The starting design is a 113-residue nanobody (VHH) that sits against a patch of helices and loops on a flavin reductase family protein from Aliiroseovarius. All structures and binding outcomes described here are computed rather than measured. Residues are numbered sequentially along each chain, not by an antibody scheme.

Target sequence: MFYEPKNGHGLPHNPFNALIVPRPIAWISTRGSDGSDNLAPYSFFNGAAYEPPQVMFASTSGKGDRKLGKDTLDNINANGVFCIHMVGDTLTDAMNLTSGSYPRDVDEIALADLERVECNTIAAARLPAAPAALECKLTRITRLPGDENLVCFGEVTGIHLHDDCMVDGMFDITLARPLARLGYRDYTVVTDKFTLNRPGE

Starting design: DVQLQASGGGSVQAGGSLRLSCVASQNIVDEYVMGWYRQVPGSQRERVALIYEEMLHYAGSVEGRFTISRDNAKNSIYLQMNNLKPEDSAVYYCRALRSKVYWGQGTQVTVSS

A model of the two together, with the target as the first chain:
């Protein structure tokens, strides 16, 4: 079938996000001016540059989901820092719980019964249970066309690699077993990998 | 200073049912994230069920067997436990979460095979 997005898809559910898969998940902790911690997952997330290492994530939610993205971006606008966590498969239940809509003063790290420690380079919480974490400083927020479409960019200032995921000096993604978002309400876990050599290498 | 009083524990044979109650000293059950936790001696507390507005959340081990509910007029939450198994034996605690965390005293559930 074919459709133009401006004319609608004519299906029970919008297939757009089902085509942009598998999406990495940024499980982002932030801290308010009052010292309160926030934790929420984002699947519009990717690397943006290599040197210096930079990332991007988007908040594209409507009014119901705006509360989740608003708390995160309000904190980032106030103090310019955030920590991104990889979601190992054993953290699936905790991650899904933090995706709910709660009053701003609910501590999602406590809600999900997670341990926390302080980040090394930024004033934010880190989840030691995560297979990896990226400590980030805000570089810009870009507004995209439409209603409440914001892209947050950050420079990575600290990288945490859980020792249990290291094999011969390499981070083994198959030991980390991260969740990735698929379309609709579906997820997958990265359990396999294979290697390709570029031609002439 | 919120007080939570859990009750309704007891002994039951496998396959049986129990209903736990938790009464709050203040009218908070519609404003806080309310939940049930359980603890076996020598282990950490584990999350069993949560309720906030229309949100319901269950541990995988109890989903389909346990139901959390709320009665705002009575300042109470409940846990209906059906098809109980010996591995459900534990001390059950209620918790109220918002900016602070409040715990109730536990109530013992014992499921015999």
């Amino acid at each position: 079938m074919f459709y133009e997005p401006k004319n609608g898809h004519g299906l029970p559910h919008n297939p757009f996000n089902a085509l942009i898969v598998p999406r990495p998940i940024a499980w982002i902790s932030t801290r308010g001016s009052d010292g309160s911690d926030n934790l929420a997952p984002y699947s519009f997330f990717n690397g943006a540059a290599y040197e210096p290492p930079q990332v991007m994530f988007a908040s594209t939610s409507g009014k119901g989901d705006r509360k989740l993205g608003k708390d995160t971006l309000d904190n980032i606008n106030a103090n310019g820092v955030f920590c991104i966590h990889m979601v190992g498969d054993t953290l699936t239940d905790a991650m899904n719980l933090t995706s709910g809509s709660y009053p701003r003063d609910v501590d999602e790290i406590a809600l999900a019964d997670l341990e926390r420690v302080e980040c090394n380079t930024i004033a934010a919480a880190r989840l030691p249970a995560a297979p990896a974490a990226l400590e980030c400083k805000l570089t810009r927020i870009t507004r995209l066309p439409g209603d409440e479409n914001l892209v947050c960019f950050g420079e990575v200032t600290g990288i945490h690699l859980h020792d249990d995921c290291m094999v011969d000096g390499m981070f083994d993604i198959t030991l980390a077993r991260p969740l990735a978002r698929l379309g609709y309400r579906d997820y997958t876990v990265v359990t396999d990998k294979f290697t390709l050599n570029r031609p002439g290498e | 200073d919120v007080q939570l009083q859990a009750s309704g524990g007891g002994s039951v044979q496998a396959g049986g049912s129990l209903r736990l109650s938790c009464v709050a000293s203040q009218n908070i059950v519609d404003e806080y994230v309310m939940g049930w936790y359980r603890q076996v001696p020598g282990s950490q507390r584990e999350r069993v069920a949560l309720i906030y507005e229309e949100m319901l959340h269950y541990a995988g081990s109890v989903e389909g067997r346990f139901t959390i509910s709320r009665d705002n007029a009575k300042n109470s939450i409940y846990l209906q436990m059906n098809n109980l198994k010996p591995e459900d034996s534990a001390v059950y605690y209620c918790r109220a979460l918002r900016s602070k965390v409040y715990w109730g005293q536990g109530t013992q559930v014992t499921v015999s095979s």

Binder V33 in CDR1 rests on target V106 and L111. In CDR2, L50 and H57 meet target L97, H57 also hydrogen-bonds to target D93, and Y52 and M55 lie against target Y102. Framework Y37 and R47 join R95 of CDR3 around target D113. Further along CDR3, binder L97 covers target A110 and L111, and R98 forms a salt bridge with target D105. Each round mutates the working design, the best so far, and is compared with it.

In round 1, S99R in the binder is expected to leave affinity for the target about the same. The CDR3 serine only grazes target D105, whereas the arginine variant makes a backbone hydrogen bond to it and a salt bridge with target D34. These added contacts bring no clear predicted benefit, and the starting design stays.

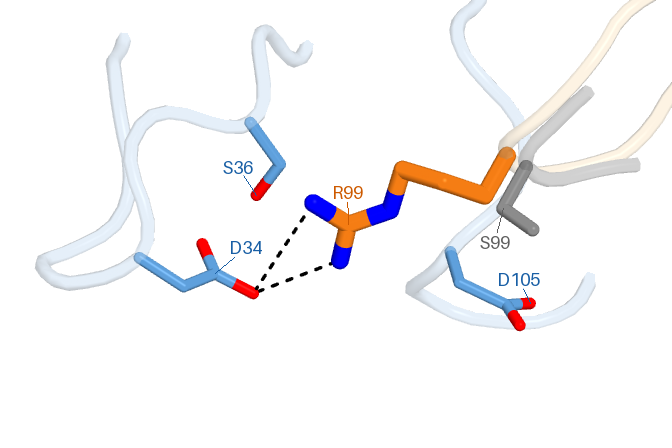
S99R near target D34, S36 and D105, with the old side chain in gray, the new one in orange and target residues in blue. The close-ups each come from a single predicted structure, whose polar contacts are dashed; the text follows the consensus of the predictions, so the two can differ.

According to the prediction for round 2, the M55L+R95W+R98N variant binds far worse than the working design. Binder L55 still meets target Y102, but W95 and N98 give up the salt bridges to target D113 and D105. Framework Y37 and R47 also lose their polar bonds to D113. Removing positive charge opposite these aspartates is a likely cause, although the mutations are not tested separately.

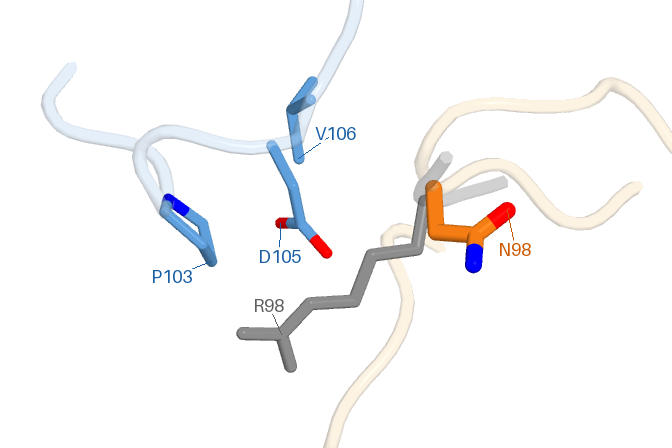
R98N beside target P103, D105 and V106.

In round 3, Y52A seems to diminish predicted affinity. The CDR2 tyrosine lies against target Y102 and P103, while alanine makes no lasting contact. Binder H57 also loses its hydrogen bond to target D93. The aromatic and proline rings of this target loop probably need a broad side chain to cover them, and Y52 is retained.

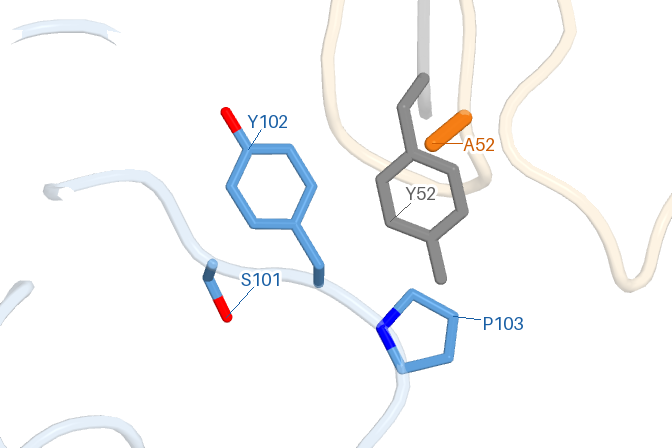
Y52A with target S101, Y102 and P103.

Swapped into the working design in round 4, Y52F+L97P severely impairs modelled binding. The variant cannot be placed reliably on the target, so its contacts are unknown. Phenylalanine removes only a hydroxyl, whereas proline restricts the CDR3 backbone where leucine met target A110 and L111. Proline is thus the likelier cause on chemical grounds alone.

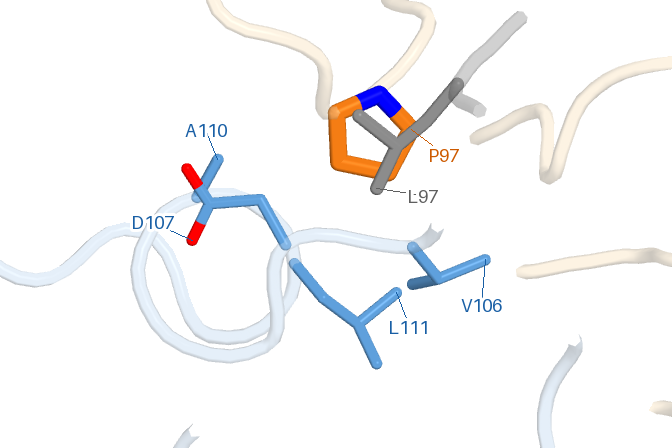
Binder L97P with target V106, D107, A110 and L111.

Following M55Q+S99R+V101M in round 5, the complex shows improved predicted binding. In CDR2, Q55 trades methionine's contact with target Y102 for a hydrogen bond to the backbone of target S101. Binder R99 repeats its round 1 contacts, and M101 in CDR3 brushes target A110, where valine had no steady partner. Since S99R alone is neutral, the gain probably involves one or both of the other mutations, and an amide is well suited to exposed loop backbone. This variant becomes the working design.

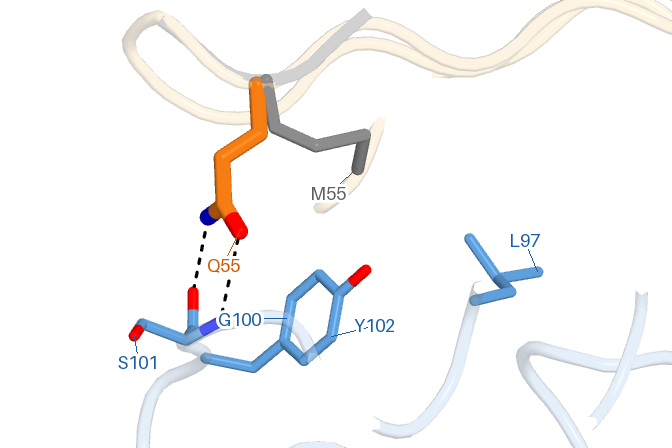
M55Q among target L97, G100, S101 and Y102.

With R95N in round 6, binding is expected to fall far below that of the working design. The CDR3 arginine pairs with target D113 and hydrogen-bonds to the backbone of target A110; the short, neutral asparagine reaches neither. Binder Y37 and R47 lose their hold on D113 too. This single mutation suggests that R95 organizes the whole polar cluster, and the arginine stays.

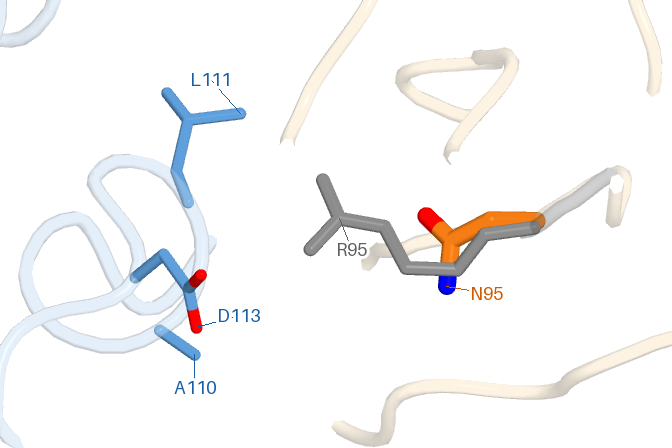
R95N facing target A110, L111 and D113.

In round 7, V33D is expected to lower affinity sharply. The valine nestles among target Y102, V106 and L111, and with aspartate no dependable arrangement of the complex emerges. Burying a carboxylate among these largely nonpolar side chains would strip it of water without supplying a countercharge, which plausibly explains the loss.

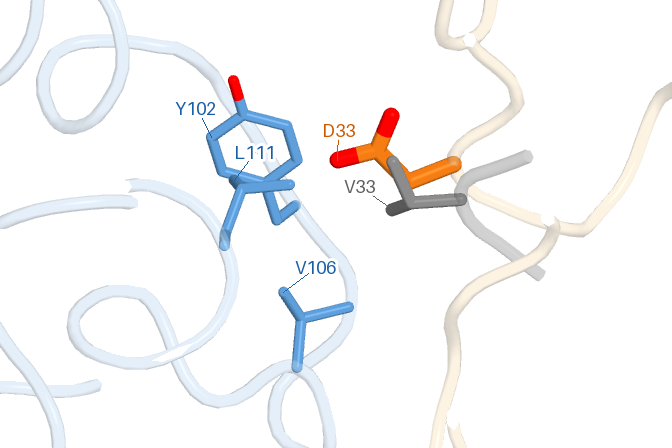
V33D with target Y102, V106 and L111.

The round 8 variant, L50I, is predicted to bind better than the working design. This CDR2 position keeps its contact with target L97 and now reaches target L111 as well. Moving the side-chain branch closer to the backbone may improve the fit while preserving hydrophobicity. The gain comes even though binder L97 leaves target A110 and R99 loses its backbone bond to target D105. I50 is carried forward.

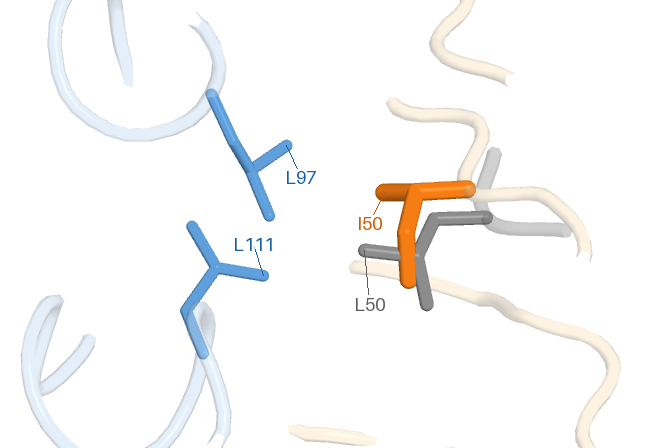
L50I next to target L97 and L111.

In round 9, Y52R+H57S+L97Y appears to diminish computed affinity greatly. Binder R52 still lies against target Y102 and P103, but S57 loses histidine's hydrogen bond to target D93 and scarcely reaches target L97. Binder Y97 gains contacts, including a hydrogen bond to the backbone of target D107. The CDR2 mutations may outweigh whatever the tyrosine offers, and the set is not kept.

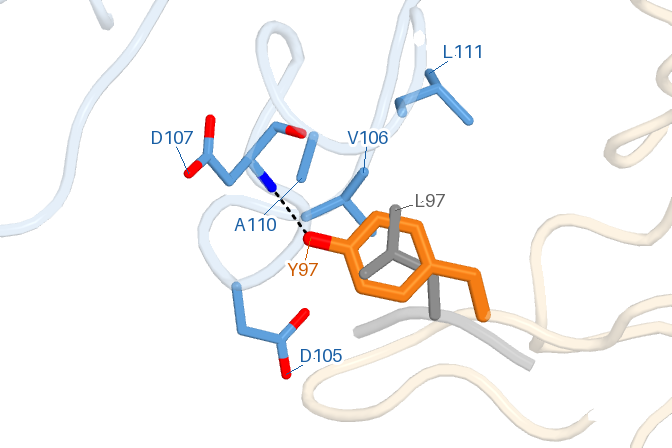
Binder L97Y with target D105, V106, D107, A110 and L111.

Introduced in round 10, Y52K+R98Q strongly impairs predicted binding. Binder K52 keeps tyrosine's partners, target Y102 and P103, but offers them no flat ring. Q98 still touches target D105, yet loses the salt bridge and the contact with target P103. Binder R99 picks up a salt bridge to D105, apparently without making up the difference. Either mutation could be responsible.

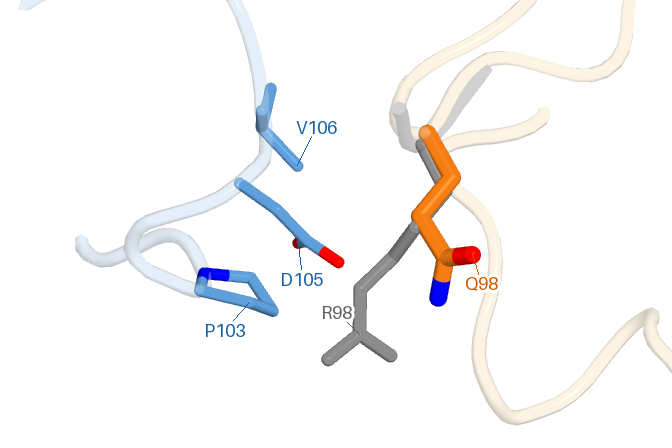
R98Q beside target P103, D105 and V106.

Following E31D+Q55L+R95N in round 11, the modelled complex shows much weaker binding. In CDR1, D31 gives up a marginal contact with target P103, and in CDR2, the L55 side chain cannot hydrogen-bond to target S101. N95 and Y37 again lose target D113, although framework R45 now pairs with it. Given round 6, R95N could account for the drop by itself, so little can be concluded about the other mutations.

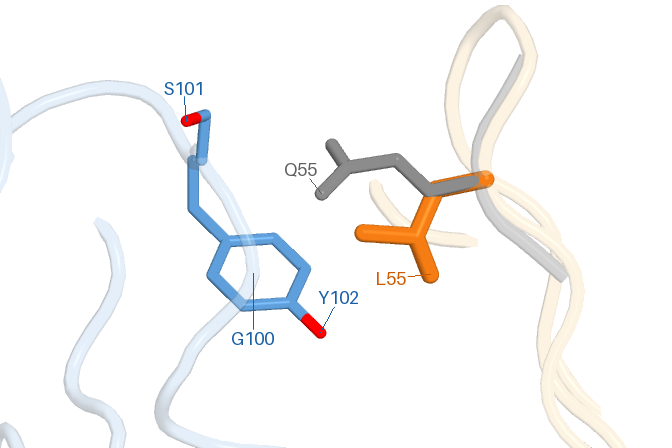
Q55L with target G100, S101 and Y102.

With V33Y+Y52I+R98H in round 12, binding is expected to decrease steeply. No reliable binding geometry is found, so contacts cannot explain the result. Tyrosine may crowd the space that valine fills, isoleucine removes the ring facing target Y102 and P103, and a mostly neutral histidine is a poor substitute for arginine opposite target D105.

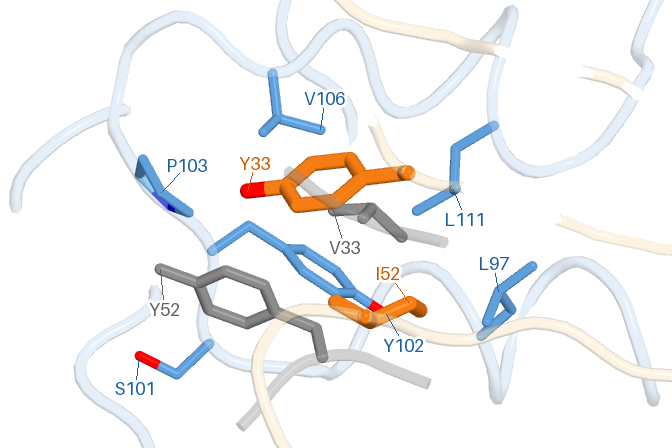
V33Y+Y52I with target L97, S101, Y102, P103, V106 and L111.

In round 13, V33F+Y52F+L97R is expected to lower affinity. Both phenylalanines keep the target partners of the residues they replace, so an aromatic ring can be accommodated at binder position 33. Binder R97 touches target A110 instead of L111, and I50 also loses target L111. Poorer coverage of that leucine may contribute, but the individual effects are unresolved and the working design is unchanged.

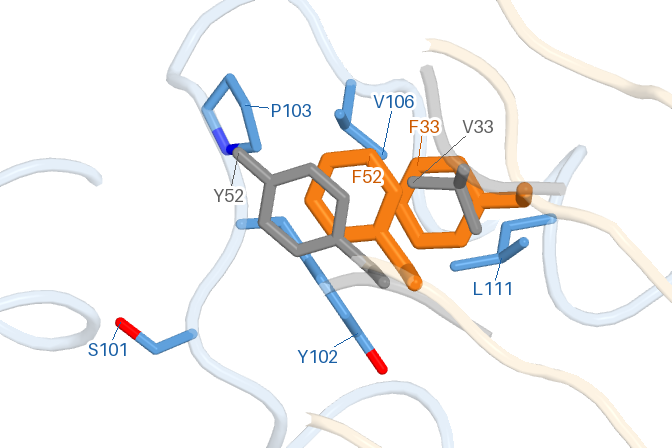
V33F+Y52F with target S101, Y102, P103, V106 and L111.

According to the prediction for round 14, the A59N+L97Y variant binds better than the working design. Where binder L97 met only target L111, tyrosine spreads across target V106, D107, A110 and L111 and hydrogen-bonds to the D107 backbone. N59 in CDR2 just grazes target D93, where alanine had no steady contact. The contacts point to tyrosine as the main contributor, though it is not tested alone. Binder I50 loses target L111 and R99 loses target D34, so neither contact appears essential. Both mutations enter the working design.

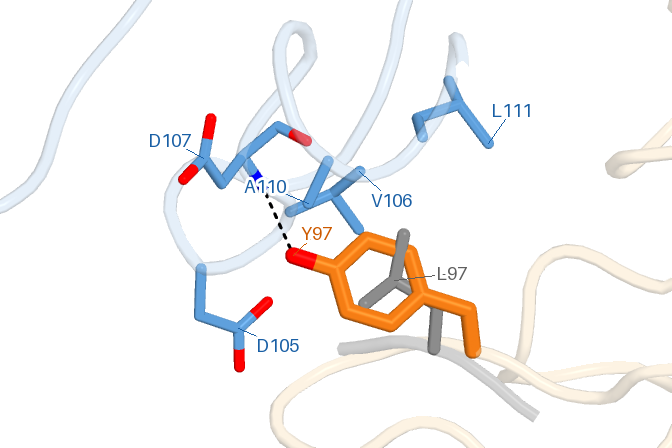
Binder L97Y among target D105, V106, D107, A110 and L111.

In round 15, H57L+Y97F+R98Y seems to reduce predicted affinity by a wide margin. Binder L57 keeps target N96 and L97 but no longer meets D93. F97 preserves the nonpolar contacts but, lacking the hydroxyl, loses the bond to target D107. Y98 lies on target P103 and V106 with no salt bridge to D105. Together these changes suggest that nonpolar contact does not replace the polar interactions here.

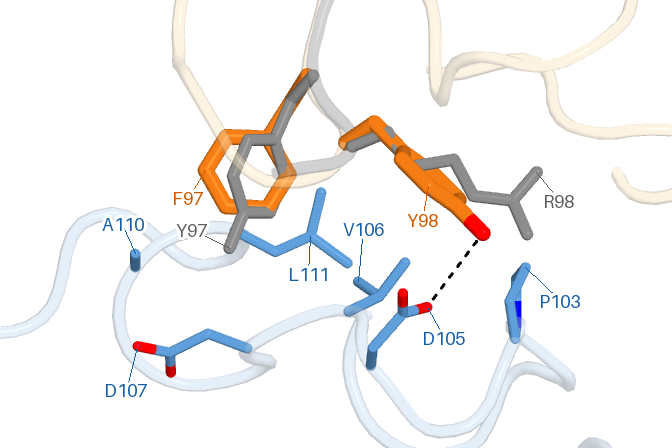
Y97F+R98Y with target P103, D105, V106, D107, A110 and L111.

Swapped into the working design in round 16, V33L+Y52E+R95H greatly impairs computed binding. The variant has no trustworthy placement, so any explanation rests on the earlier contacts. Histidine probably cannot maintain arginine's salt bridge with target D113, glutamate puts a charge against the rings of target Y102 and P103, and leucine alters the fit near target V106 and L111. The mutations are not kept.

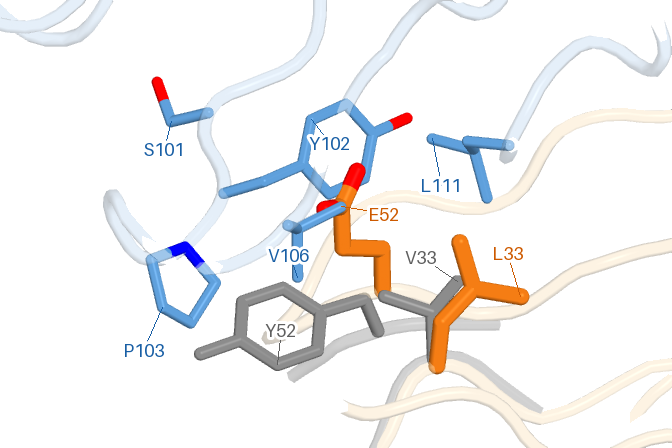
V33L+Y52E, laid onto the earlier design's pose, with target S101, Y102, P103, V106 and L111.

The best design overall is the working design from round 14, which carries L50I+M55Q+A59N+L97Y+S99R+V101M. It is predicted to bind far better than the starting design, and its interface is modelled with confidence.

Final design: DVQLQASGGGSVQAGGSLRLSCVASQNIVDEYVMGWYRQVPGSQRERVAIIYEEQLHYNGSVEGRFTISRDNAKNSIYLQMNNLKPEDSAVYYCRAYRRKMYWGQGTQVTVSS

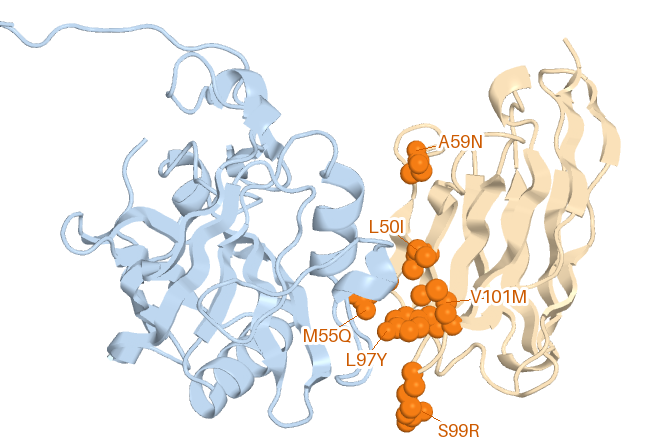
The final complex, with the target in pale blue, the binder in pale orange and the side chains that differ from the start as orange spheres.

For this target, the predictions favor a binder that covers a hydrophobic patch and pairs with the aspartates beside it. Target L97, Y102, P103, V106 and L111 are best matched by a compact nonpolar valine at binder position 33, isoleucine at 50 and tyrosine at 52 and 97. Target D113 calls for arginine at 95, supported by framework Y37 and R47. Arginine at 98 suits target D105, and histidine at 57 suits the helix around target D93, although both are replaced only in combination. Side chains that both pack and hydrogen-bond to target backbone, as binder Q55 and Y97 do, accompany predicted gains.

The clearest things to avoid in the binder are a negative charge at 33, truncation at 52 and loss of the arginine at 95, with proline at 97 also suspect. An added salt bridge, such as that from binder R99 to target D34, does not by itself promise better predicted binding.